Antibody Fv variants against a DUF3006 domain-containing protein

The target is a DUF3006 domain-containing protein from Bacillota: MLIGKEVTHEYRGRGTVIAVGEGEIVVRFGKDYDLSFPYPREFNHMLRLRTYDPETQAEIDAAVRADRECRAAAYRRTHGRE

The starting binder, with heavy (H:) and light (L:) chains each numbered sequentially: VH: QVQLQESGPGLVAPSQSLSITCTVSGFSLTVSVINWVRQPPGKGLEWLGMINLNGGAIYNSALKSRLSISKDNSKSQVFLKMNSLHTDDTARYYCARDWAASLNYWGQGTTLTVSS VL: DIVLTQSPASLSASVGETVTITCRASGNVNNNLAWYQQKQGKSPQLLVYYASYLADGVPSRFSGSGSGTQYSLKINSLQPEDFGSYYCQHGFDFPYTFGGGTKLEIK

Here is the predicted structure of the unmutated complex.
């Protein structure tokens, strides 16, 4: 479960995951700076978020992979005979 | 489906106050940040402010003394209030959902005309 | 506040042409740069976020590029539905700000 976990942004510093919605993760930096990031789609090094907790990172990696697999399966259903 | 819809008074006199309501559906205000943007007729876009998940707000500094943004999560509504209206406040007012440092869904906007 | 300067302010082009619109920021926005299309009488629609990612449903003839203080939107093979106004916006820090806009008209 990601809510409450710490992430580190390359130039914004340490933040806490405060919400996970459909297609987004919301991270609080400092007191009241809530920023939304794409999740799990496009959650990669280009979004400049890191976690140093292996269990948290494993959860993120699993969600990213599951989303990739789901999108690939949907693409094959609509384009599989091309 | 994600929708935002603004409703407001249409026409007001100078020095009066504005109240615009943004009603959202297809997503929850408990997990989404909402922004307000305005566009004067024939002109560009101006950011007015945003409201955090906790109900805290950040405002455009030029307008901060006249603006108030609040919300009611249970009603799926965000409120924009602006005092001491000027004719320069004539614009279309939008609410929009914050996503990826961008605004991925916009309402259709509501027009405010400030005229004597 | 970070000021975004768009150029050109207006542009005439024909269907099938390729155009490029630029956005220069007064400070580094670290790829927190979005592009919007606004058709006459309609709300803006997100085209590009984080400088180079296309929003869902945006045709691949649109592309964003740039870094630091210099960003571009390119439209390949213009279609009739692409005419309208285009705005850049930074989300590096609050306040968000918008560029002055580029009106793309049919030649």
């Amino acid at each position: 479960m990601l809510i409450g976990k710490e992430v580190t942004h390359e130039y914004r510093g340490r933040g806490t995951v405060i919400a996970v919605g459909e297609g987004e993760i919301v991270v609080r930096f400092g007191k009241d700076y809530d920023l939304s990031f794409p999740y799990p789609r496009e959650f990669n090094h280009m979004l400049r978020l890191r976690t140093y907790d292996p269990e948290t990172q494993a959860e993120i990696d699993a969600a990213v992979r599951a989303d990739r697999e789901c999108r690939a399966a949907a693409y094959r259903r609509t384009h599989g005979r091309e | 489906q994600v929708q935002l819809q603004e409703s407001g008074p249409g026409l007001v006199a100078p020095s009066q106050s504005l109240s615009i309501t943004c009603t959202v559906s297809g997503f929850s205000l408990t997990v989404s940040v909402i922004n307000w943007v305005r566009q004067p007729p024939g002109k560009g876009l101006e950011w007015l402010g945003m409201i955090n998940l906790n109900g805290g707000a950040i405002y455009n500094s030029a307008l901060k003394s006249r603006l108030s943004i609040s919300k009611d999560n249970s009603k799926s509504q965000v409120f924009l209030k602006m005092n001491s209206l000027h004719t320069d406040d004539t614009a279309r007012y939008y609410c929009a959902r914050d996503w990826a440092a961008s605004l991925n869904y916009w309402g259709q906007g509501t027009t405010l005309t400030v005229s004597s | 506040d970070i000021v975004l300067t768009q150029s050109p302010a207006s542009l005439s082009a024909s269907v099938g042409e390729t155009v490029t619109i630029t956005c220069r920021a007064s400070g580094n926005v670290n790829n927190n740069l979005a592009w919007y299309q606004q058709k006459q009488g309609k709300s803006p629609q997100l085209l590009v976020y984080y400088a180079s990612y296309l929003a869902d449903g945006v045709p691949s003839r649109f592309s964003g590029s740039g870094s630091g203080t210099q960003y571009s939107l390119k439209i390949n093979s213009l279609q009739p539905e692409d005419f309208g106004s285009y705005y850049c916006q930074h989300g590096f820090d609050f306040p968000y700000t918008f560029g002055g806009g580029t009106k793309l008209e049919i030649k």

All structures and outcomes here are computed predictions, with none measured by experiment.

How does L:D93S change affinity for the target?

Prediction: It probably lowers it relative to the template, the best design so far. In CDR-L3, L:Asp93 hydrogen-bonds to the target's Tyr33 (residues without a prefix belong to the target). Serine is shorter and uncharged, so it may hold that partner less well, though this candidate cannot be placed reliably on the target.

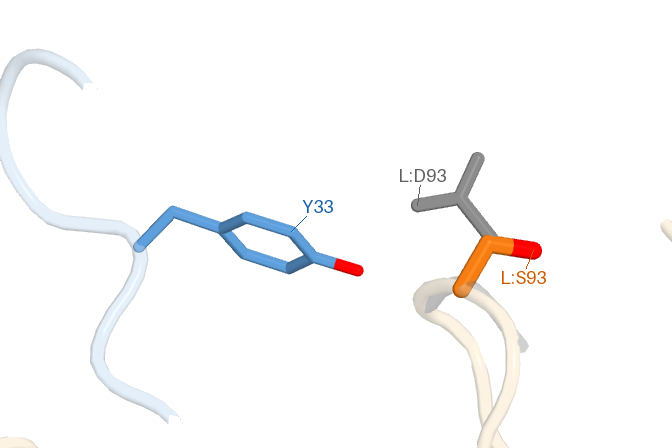
L:D93S beside Tyr33, with the old side chain gray, the new one orange and target residues blue. The close-ups each come from a single predicted structure, whose polar contacts are dashed; the description keeps to bonds found in a majority of the models.

Is the H:L53K candidate worse at binding than the template?

Prediction: Yes, far worse. H:Leu53 in CDR-H2 rests against Ile18 and Val26 while its backbone hydrogen-bonds to Asp34. The lysine's position is uncertain, but a charge is likely to be unwelcome on this hydrophobic patch.

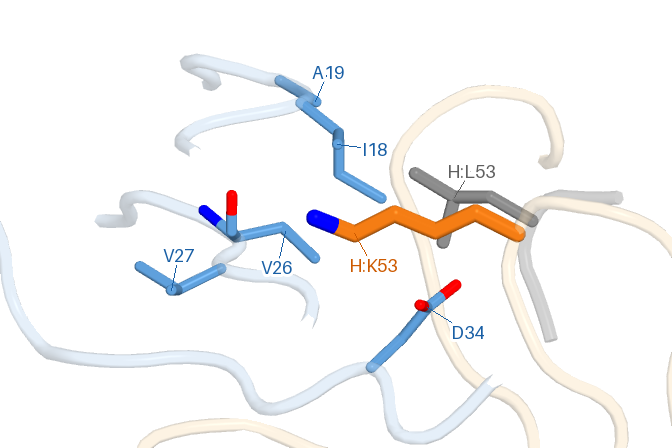
H:L53K laid onto the template's pose, near Ile18, Val26 and Asp34.

Could H:N52D, H:A100R and L:F94K together give the binder a tighter hold?

Prediction: No, a much looser one, with no dependable model of the complex. In the template, H:Asn52 in CDR-H2 bonds to the Asp32 backbone and touches Asp34. H:Ala100 in CDR-H3 pairs backbones with Ser36 and lies against Pro38, and L:Phe94 in CDR-L3 covers Tyr33 and Leu35. Each replacement puts a charge at a close contact, so any could be responsible.

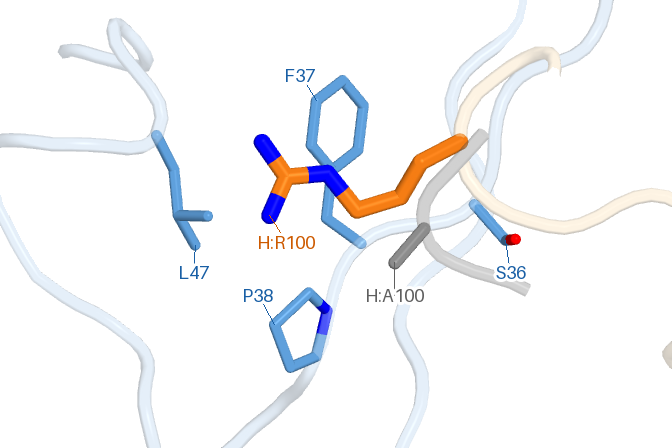
H:A100R with Ser36, Phe37, Pro38 and Leu47.

How does L:N30F change affinity?

Prediction: It probably weakens it. L:Asn30 in CDR-L1 lies against Tyr11. A phenyl ring could in principle stack there, but no trustworthy arrangement emerges, and the ring may simply be too bulky.

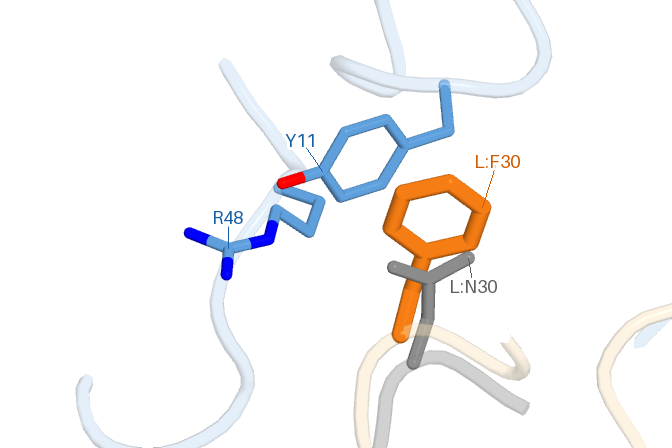
L:N30F beside Tyr11 and Arg48.

Does the candidate with H:V31D, L:Y53Q and L:F94W bind worse than the template?

Prediction: Yes, much worse. H:Val31 in CDR-H1 touches Ala19, L:Tyr53 in CDR-L2 leans on Glu42, and L:Phe94 meets Tyr33 and Leu35. Adding a charge, removing one ring and enlarging another could each spoil the packing. With the new contacts unresolved, no single cause stands out.

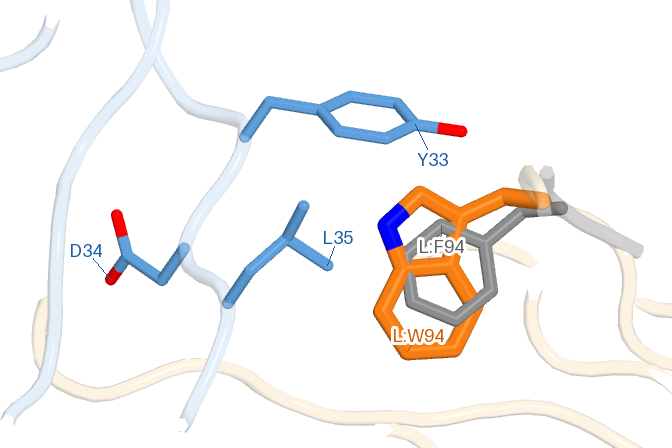
L:F94W superimposed on the template's pose, beside Tyr33, Asp34 and Leu35.

Could L:F92Q tighten the hold on the target?

Prediction: No, the hold stays similar, and the template is kept. L:Phe92 in CDR-L3 packs against Tyr11 and bonds through its backbone to Arg12. Glutamine gives up the packing but keeps the backbone bond, suggesting that the ring is dispensable.

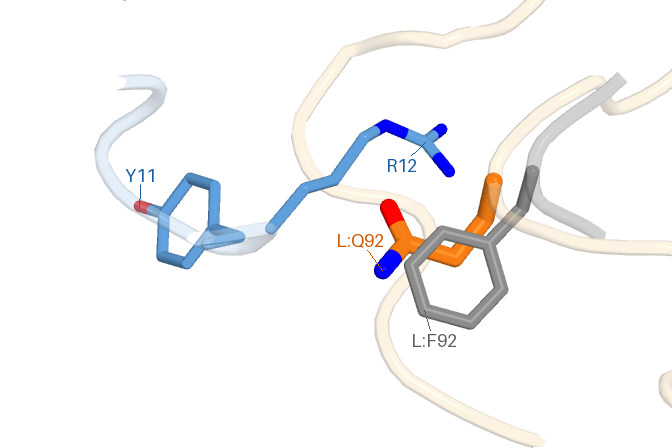
L:F92Q next to Tyr11 and Arg12.

What does H:S32D do to affinity?

Prediction: It probably lowers it sharply. H:Ser32 in CDR-H1 hydrogen-bonds to Glu24. The candidate has no reliable placement, but aspartate would set one negative charge against another, a plausible reason for the drop.

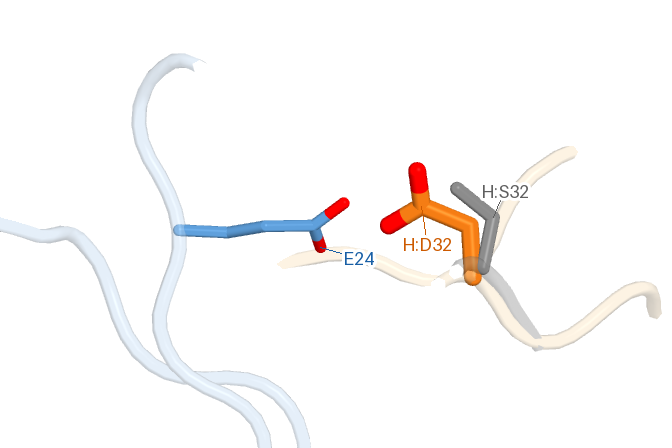
H:S32D laid onto the template's pose, beside Glu24.

Is the H:A101L candidate a worse binder than the template?

Prediction: No, it is better, and it becomes the template. H:Ala101 in CDR-H3 only grazes Ser36, whereas leucine reaches Leu35, Phe37 and Met46, apparently filling hydrophobic space that alanine leaves empty. Elsewhere, H:Asn52 and H:Asp98 gain hydrogen bonds to the backbones of Asp34 and Ser36, respectively, and H:Leu53 settles against Asp34.

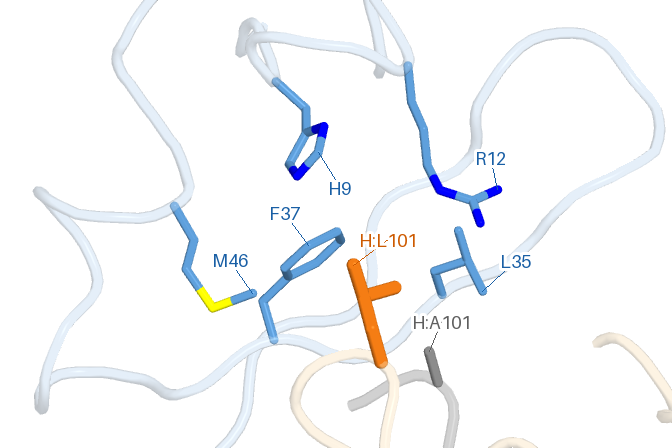
H:A101L among His9, Arg12, Leu35, Phe37 and Met46.

Could H:N54D give the binder a firmer hold?

Prediction: Yes, a firmer one, and the replacement is carried forward. H:Asn54 in CDR-H2 merely brushes Arg28, Lys31 and Asp34. Aspartate, nearly the same shape, forms a salt bridge with Arg28, so the gain probably comes from matching the local positive charge. H:Met50 now touches Leu35 and H:Asn52 touches Tyr33, while H:Leu53 loses its packing on Asp34 and L:Tyr49 its bond to Arg41.

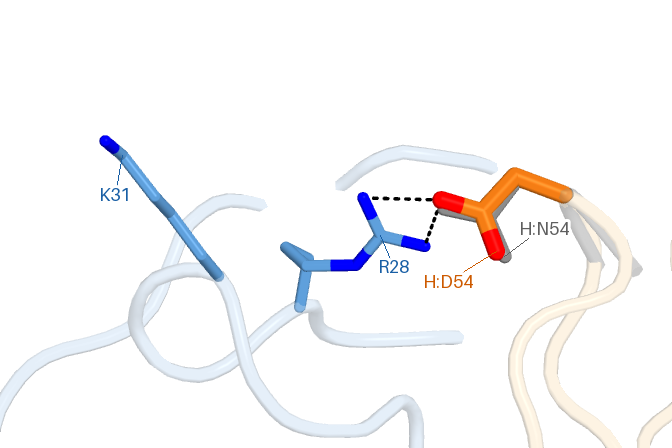
H:N54D near Arg28 and Lys31.

How does H:V33L affect affinity?

Prediction: It probably leaves it about unchanged, so the template stays. H:Val33 in CDR-H1 touches Asp34, and the longer leucine also reaches Leu35, while L:Asn32 gains a bond to Tyr11. Losses seem to offset this: H:Met50 leaves Leu35, H:Leu101 leaves Phe37, and H:Asp98 no longer bonds to Ser36.

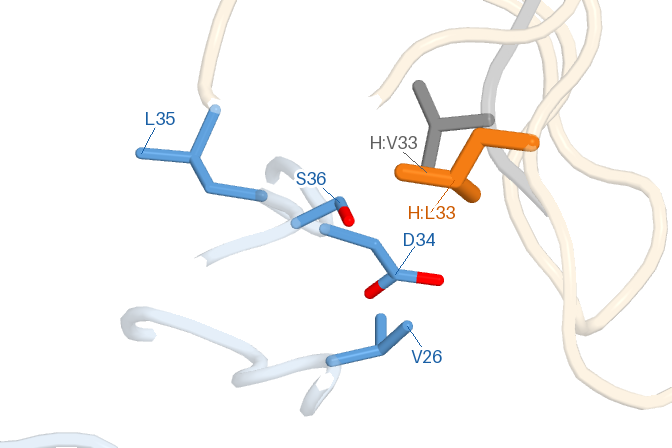
H:V33L with Val26, Asp34, Leu35 and Ser36.

Is the H:L53H candidate worse at binding than the template?

Prediction: Yes, by a wide margin, and its position on the target is unclear. Histidine replaces the leucine that covers Ile18 and Val26 with a rigid, polar ring. Together with the lysine result, this suggests that the patch prefers a nonpolar, aliphatic partner.

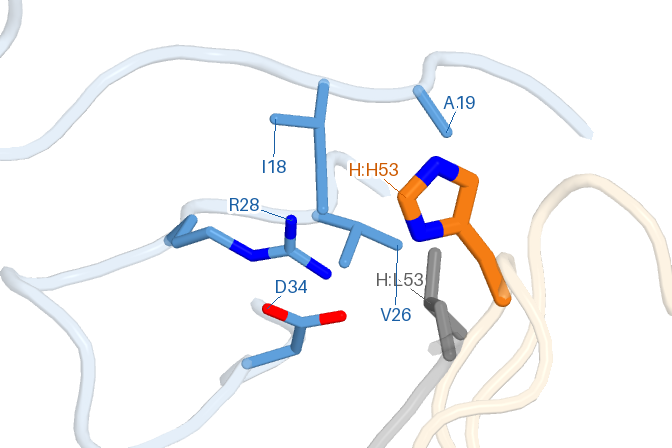
H:L53H near Ile18, Val26, Arg28 and Asp34.

Could H:D54Q, L:Y49F and L:D56N together strengthen the hold?

Prediction: No, they loosen it greatly. H:Gln54 still touches Arg28 but forms no salt bridge. Framework residue L:Tyr49 bonds to and packs against Glu42, which phenylalanine, lacking the hydroxyl, hardly reaches. In CDR-L2, the L:Asp56 salt bridge with Arg41 gives way to no lasting contact. The bonds from H:Asn52 and H:Asp98 to the Asp34 and Ser36 backbones also go. Lost charge pairing is a likely contributor, but the replacements cannot be judged separately.

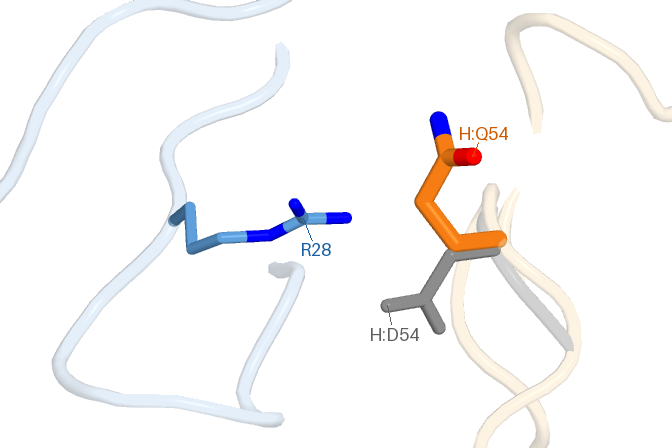
H:D54Q beside Arg28.

How do H:V33L, H:I34V and L:F92E together change affinity?

Prediction: They probably raise it, and all three enter the template. L:Glu92 keeps phenylalanine's Tyr11 packing and Arg12 backbone bond, adding a hydrogen bond to Tyr11 and a salt bridge with Arg12. H:Leu33 again reaches Leu35, while H:34, also in CDR-H1, makes no steady contact before or after. Elsewhere, H:Arg97 pairs with Glu24, L:Asn32 bonds to Tyr11 and L:Tyr49 meets Met46, though H:Val31, H:Met50 and H:Asp98 lose contacts. Since H:V33L and L:F92Q each made little difference alone, the new charge is an appealing explanation, but its effect is not isolated.

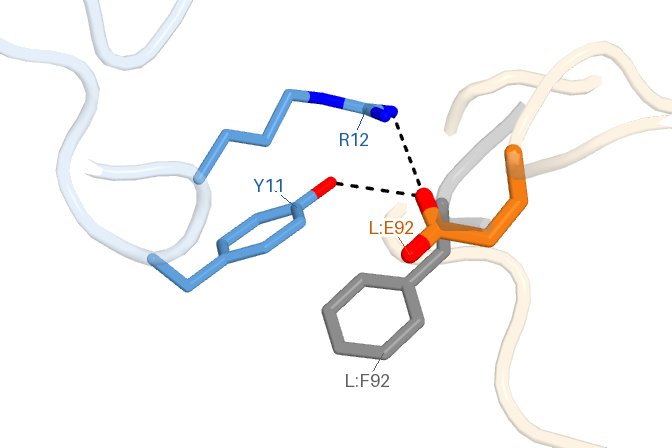
L:F92E with Tyr11 and Arg12.

Does the candidate with H:S32I, H:I58K and H:W99H bind worse than the template?

Prediction: No, they are comparable, and the template is retained. H:Ile32 loses serine's bond to Glu24, while H:Lys58 in CDR-H2 lies against Tyr33 as isoleucine does. In CDR-H3, H:His99 keeps tryptophan's packing on Glu24 and Pro38 but bonds to Glu24 instead of the Gly23 backbone. H:Ser28 and H:Val31 gain contacts with Glu22, whereas the H:Arg97 salt bridge and the H:Ala100 backbone bond disappear. Gains and losses may cancel. Tolerance of isoleucine here suggests that the earlier trouble with H:Asp32 lies in its charge.

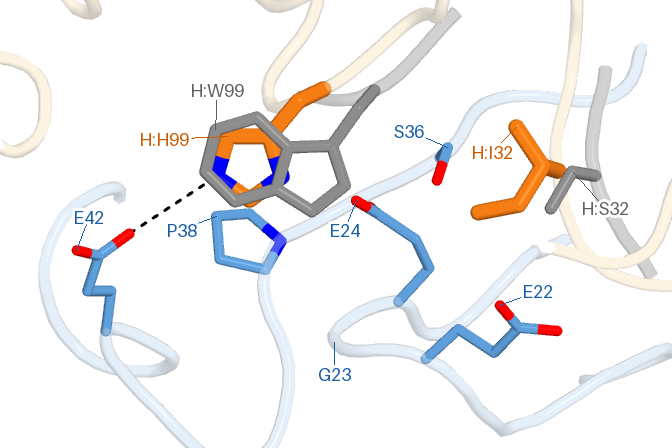
H:W99H and H:S32I near Glu22, Gly23, Glu24 and Pro38.

Could H:L33F, H:L53Y and L:N30T give a tighter hold?

Prediction: No, a far looser one, without a credible model of the complex. Large rings replace the leucines that meet Asp34 and Leu35 (H:33) and Ile18 and Val26 (H:53), and a branched threonine replaces the asparagine beside Tyr11. Crowding is plausible, and H:53 has already proved sensitive, but the blame cannot be assigned.

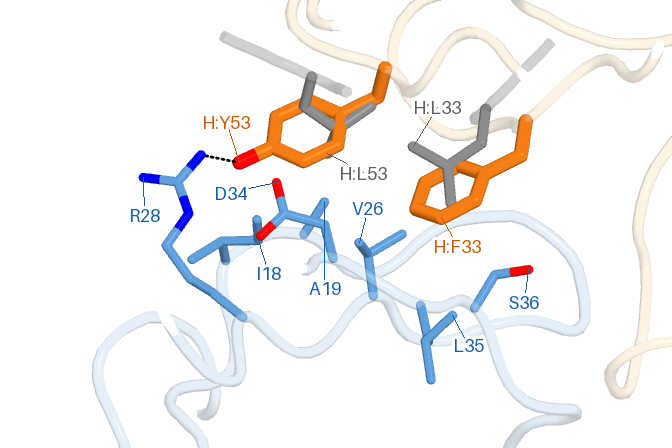
H:L53Y and H:L33F near Ile18, Val26, Asp34 and Leu35.

What does H:D54E do to affinity?

Prediction: Probably little, so aspartate stays. The longer glutamate still lies against Arg28 but loses the salt bridge. H:Leu101 gains a backbone bond with Ser36, and H:Asn52 loses its bond to the Asp34 backbone. A negative charge near Arg28 may matter more than the exact pairing.

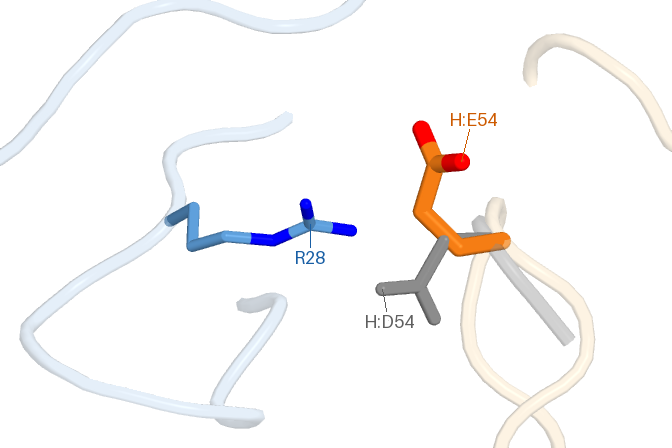
H:D54E beside Arg28.

Is the H:N52D candidate a worse binder than the template?

Prediction: Yes, far worse, and it is not kept. H:Asn52 hydrogen-bonds to the backbones of Asp32 and Asp34. Aspartate cannot donate hydrogen bonds as the amide does, and it brings a negative charge close to acidic residues. That explanation is an inference, since the candidate's placement is uncertain.

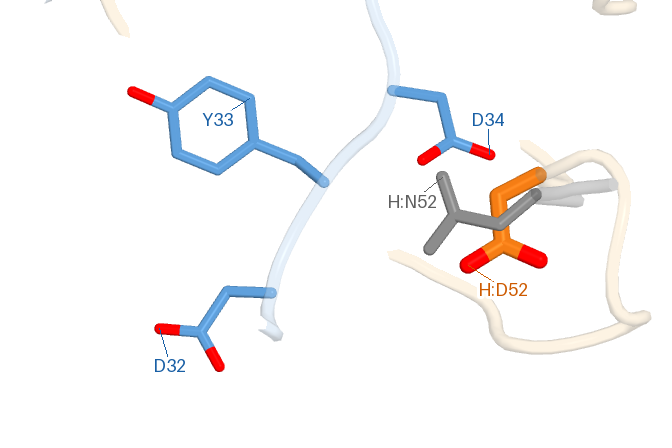
H:N52D with Asp32, Tyr33 and Asp34.

The best design overall carries H:V33L, H:I34V, H:N54D, H:A101L and L:F92E. It is predicted to bind far better than the starting binder, with moderate confidence in the modelled interface.

Its sequence is: VH: QVQLQESGPGLVAPSQSLSITCTVSGFSLTVSLVNWVRQPPGKGLEWLGMINLDGGAIYNSALKSRLSISKDNSKSQVFLKMNSLHTDDTARYYCARDWALSLNYWGQGTTLTVSS VL: DIVLTQSPASLSASVGETVTITCRASGNVNNNLAWYQQKQGKSPQLLVYYASYLADGVPSRFSGSGSGTQYSLKINSLQPEDFGSYYCQHGEDFPYTFGGGTKLEIK

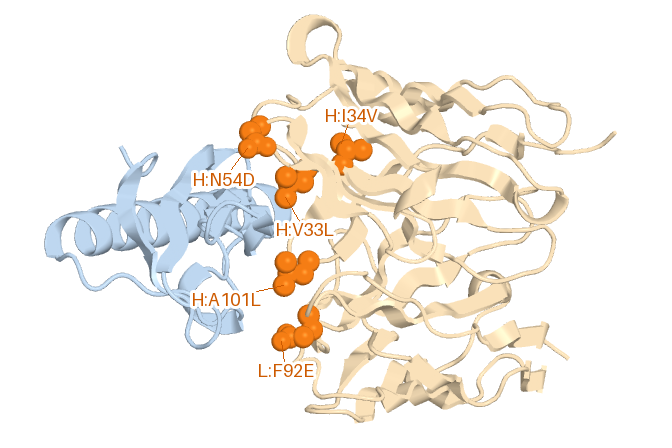
The final complex, with the target pale blue, the binder pale orange and side chains that differ from the start as orange spheres.

The predictions favor a binder that grips the target's strand from Asp32 to Pro38 and the patches beside it. They prefer a neutral amide at H:52 for the strand's backbone, leucine at H:53 for Ile18 and Val26, and leucine over alanine at H:101 near Leu35. H:Ala100 at Ser36 and Pro38 and L:Phe94 at Tyr33 and Leu35 also carry the interface, although both are tested only in combinations.

Around this core, the predictions favor acidic side chains facing the target's arginines: aspartate or glutamate at H:54 for Arg28 and, on less direct evidence, L:Glu92 for Arg12 and L:Asp56 for Arg41. L:Asp93 and L:Asn30 are worth keeping. The changes to avoid are acids at H:32 and H:52, which face acidic target residues, charged or ring-shaped side chains at H:53, and a bulky ring at L:30.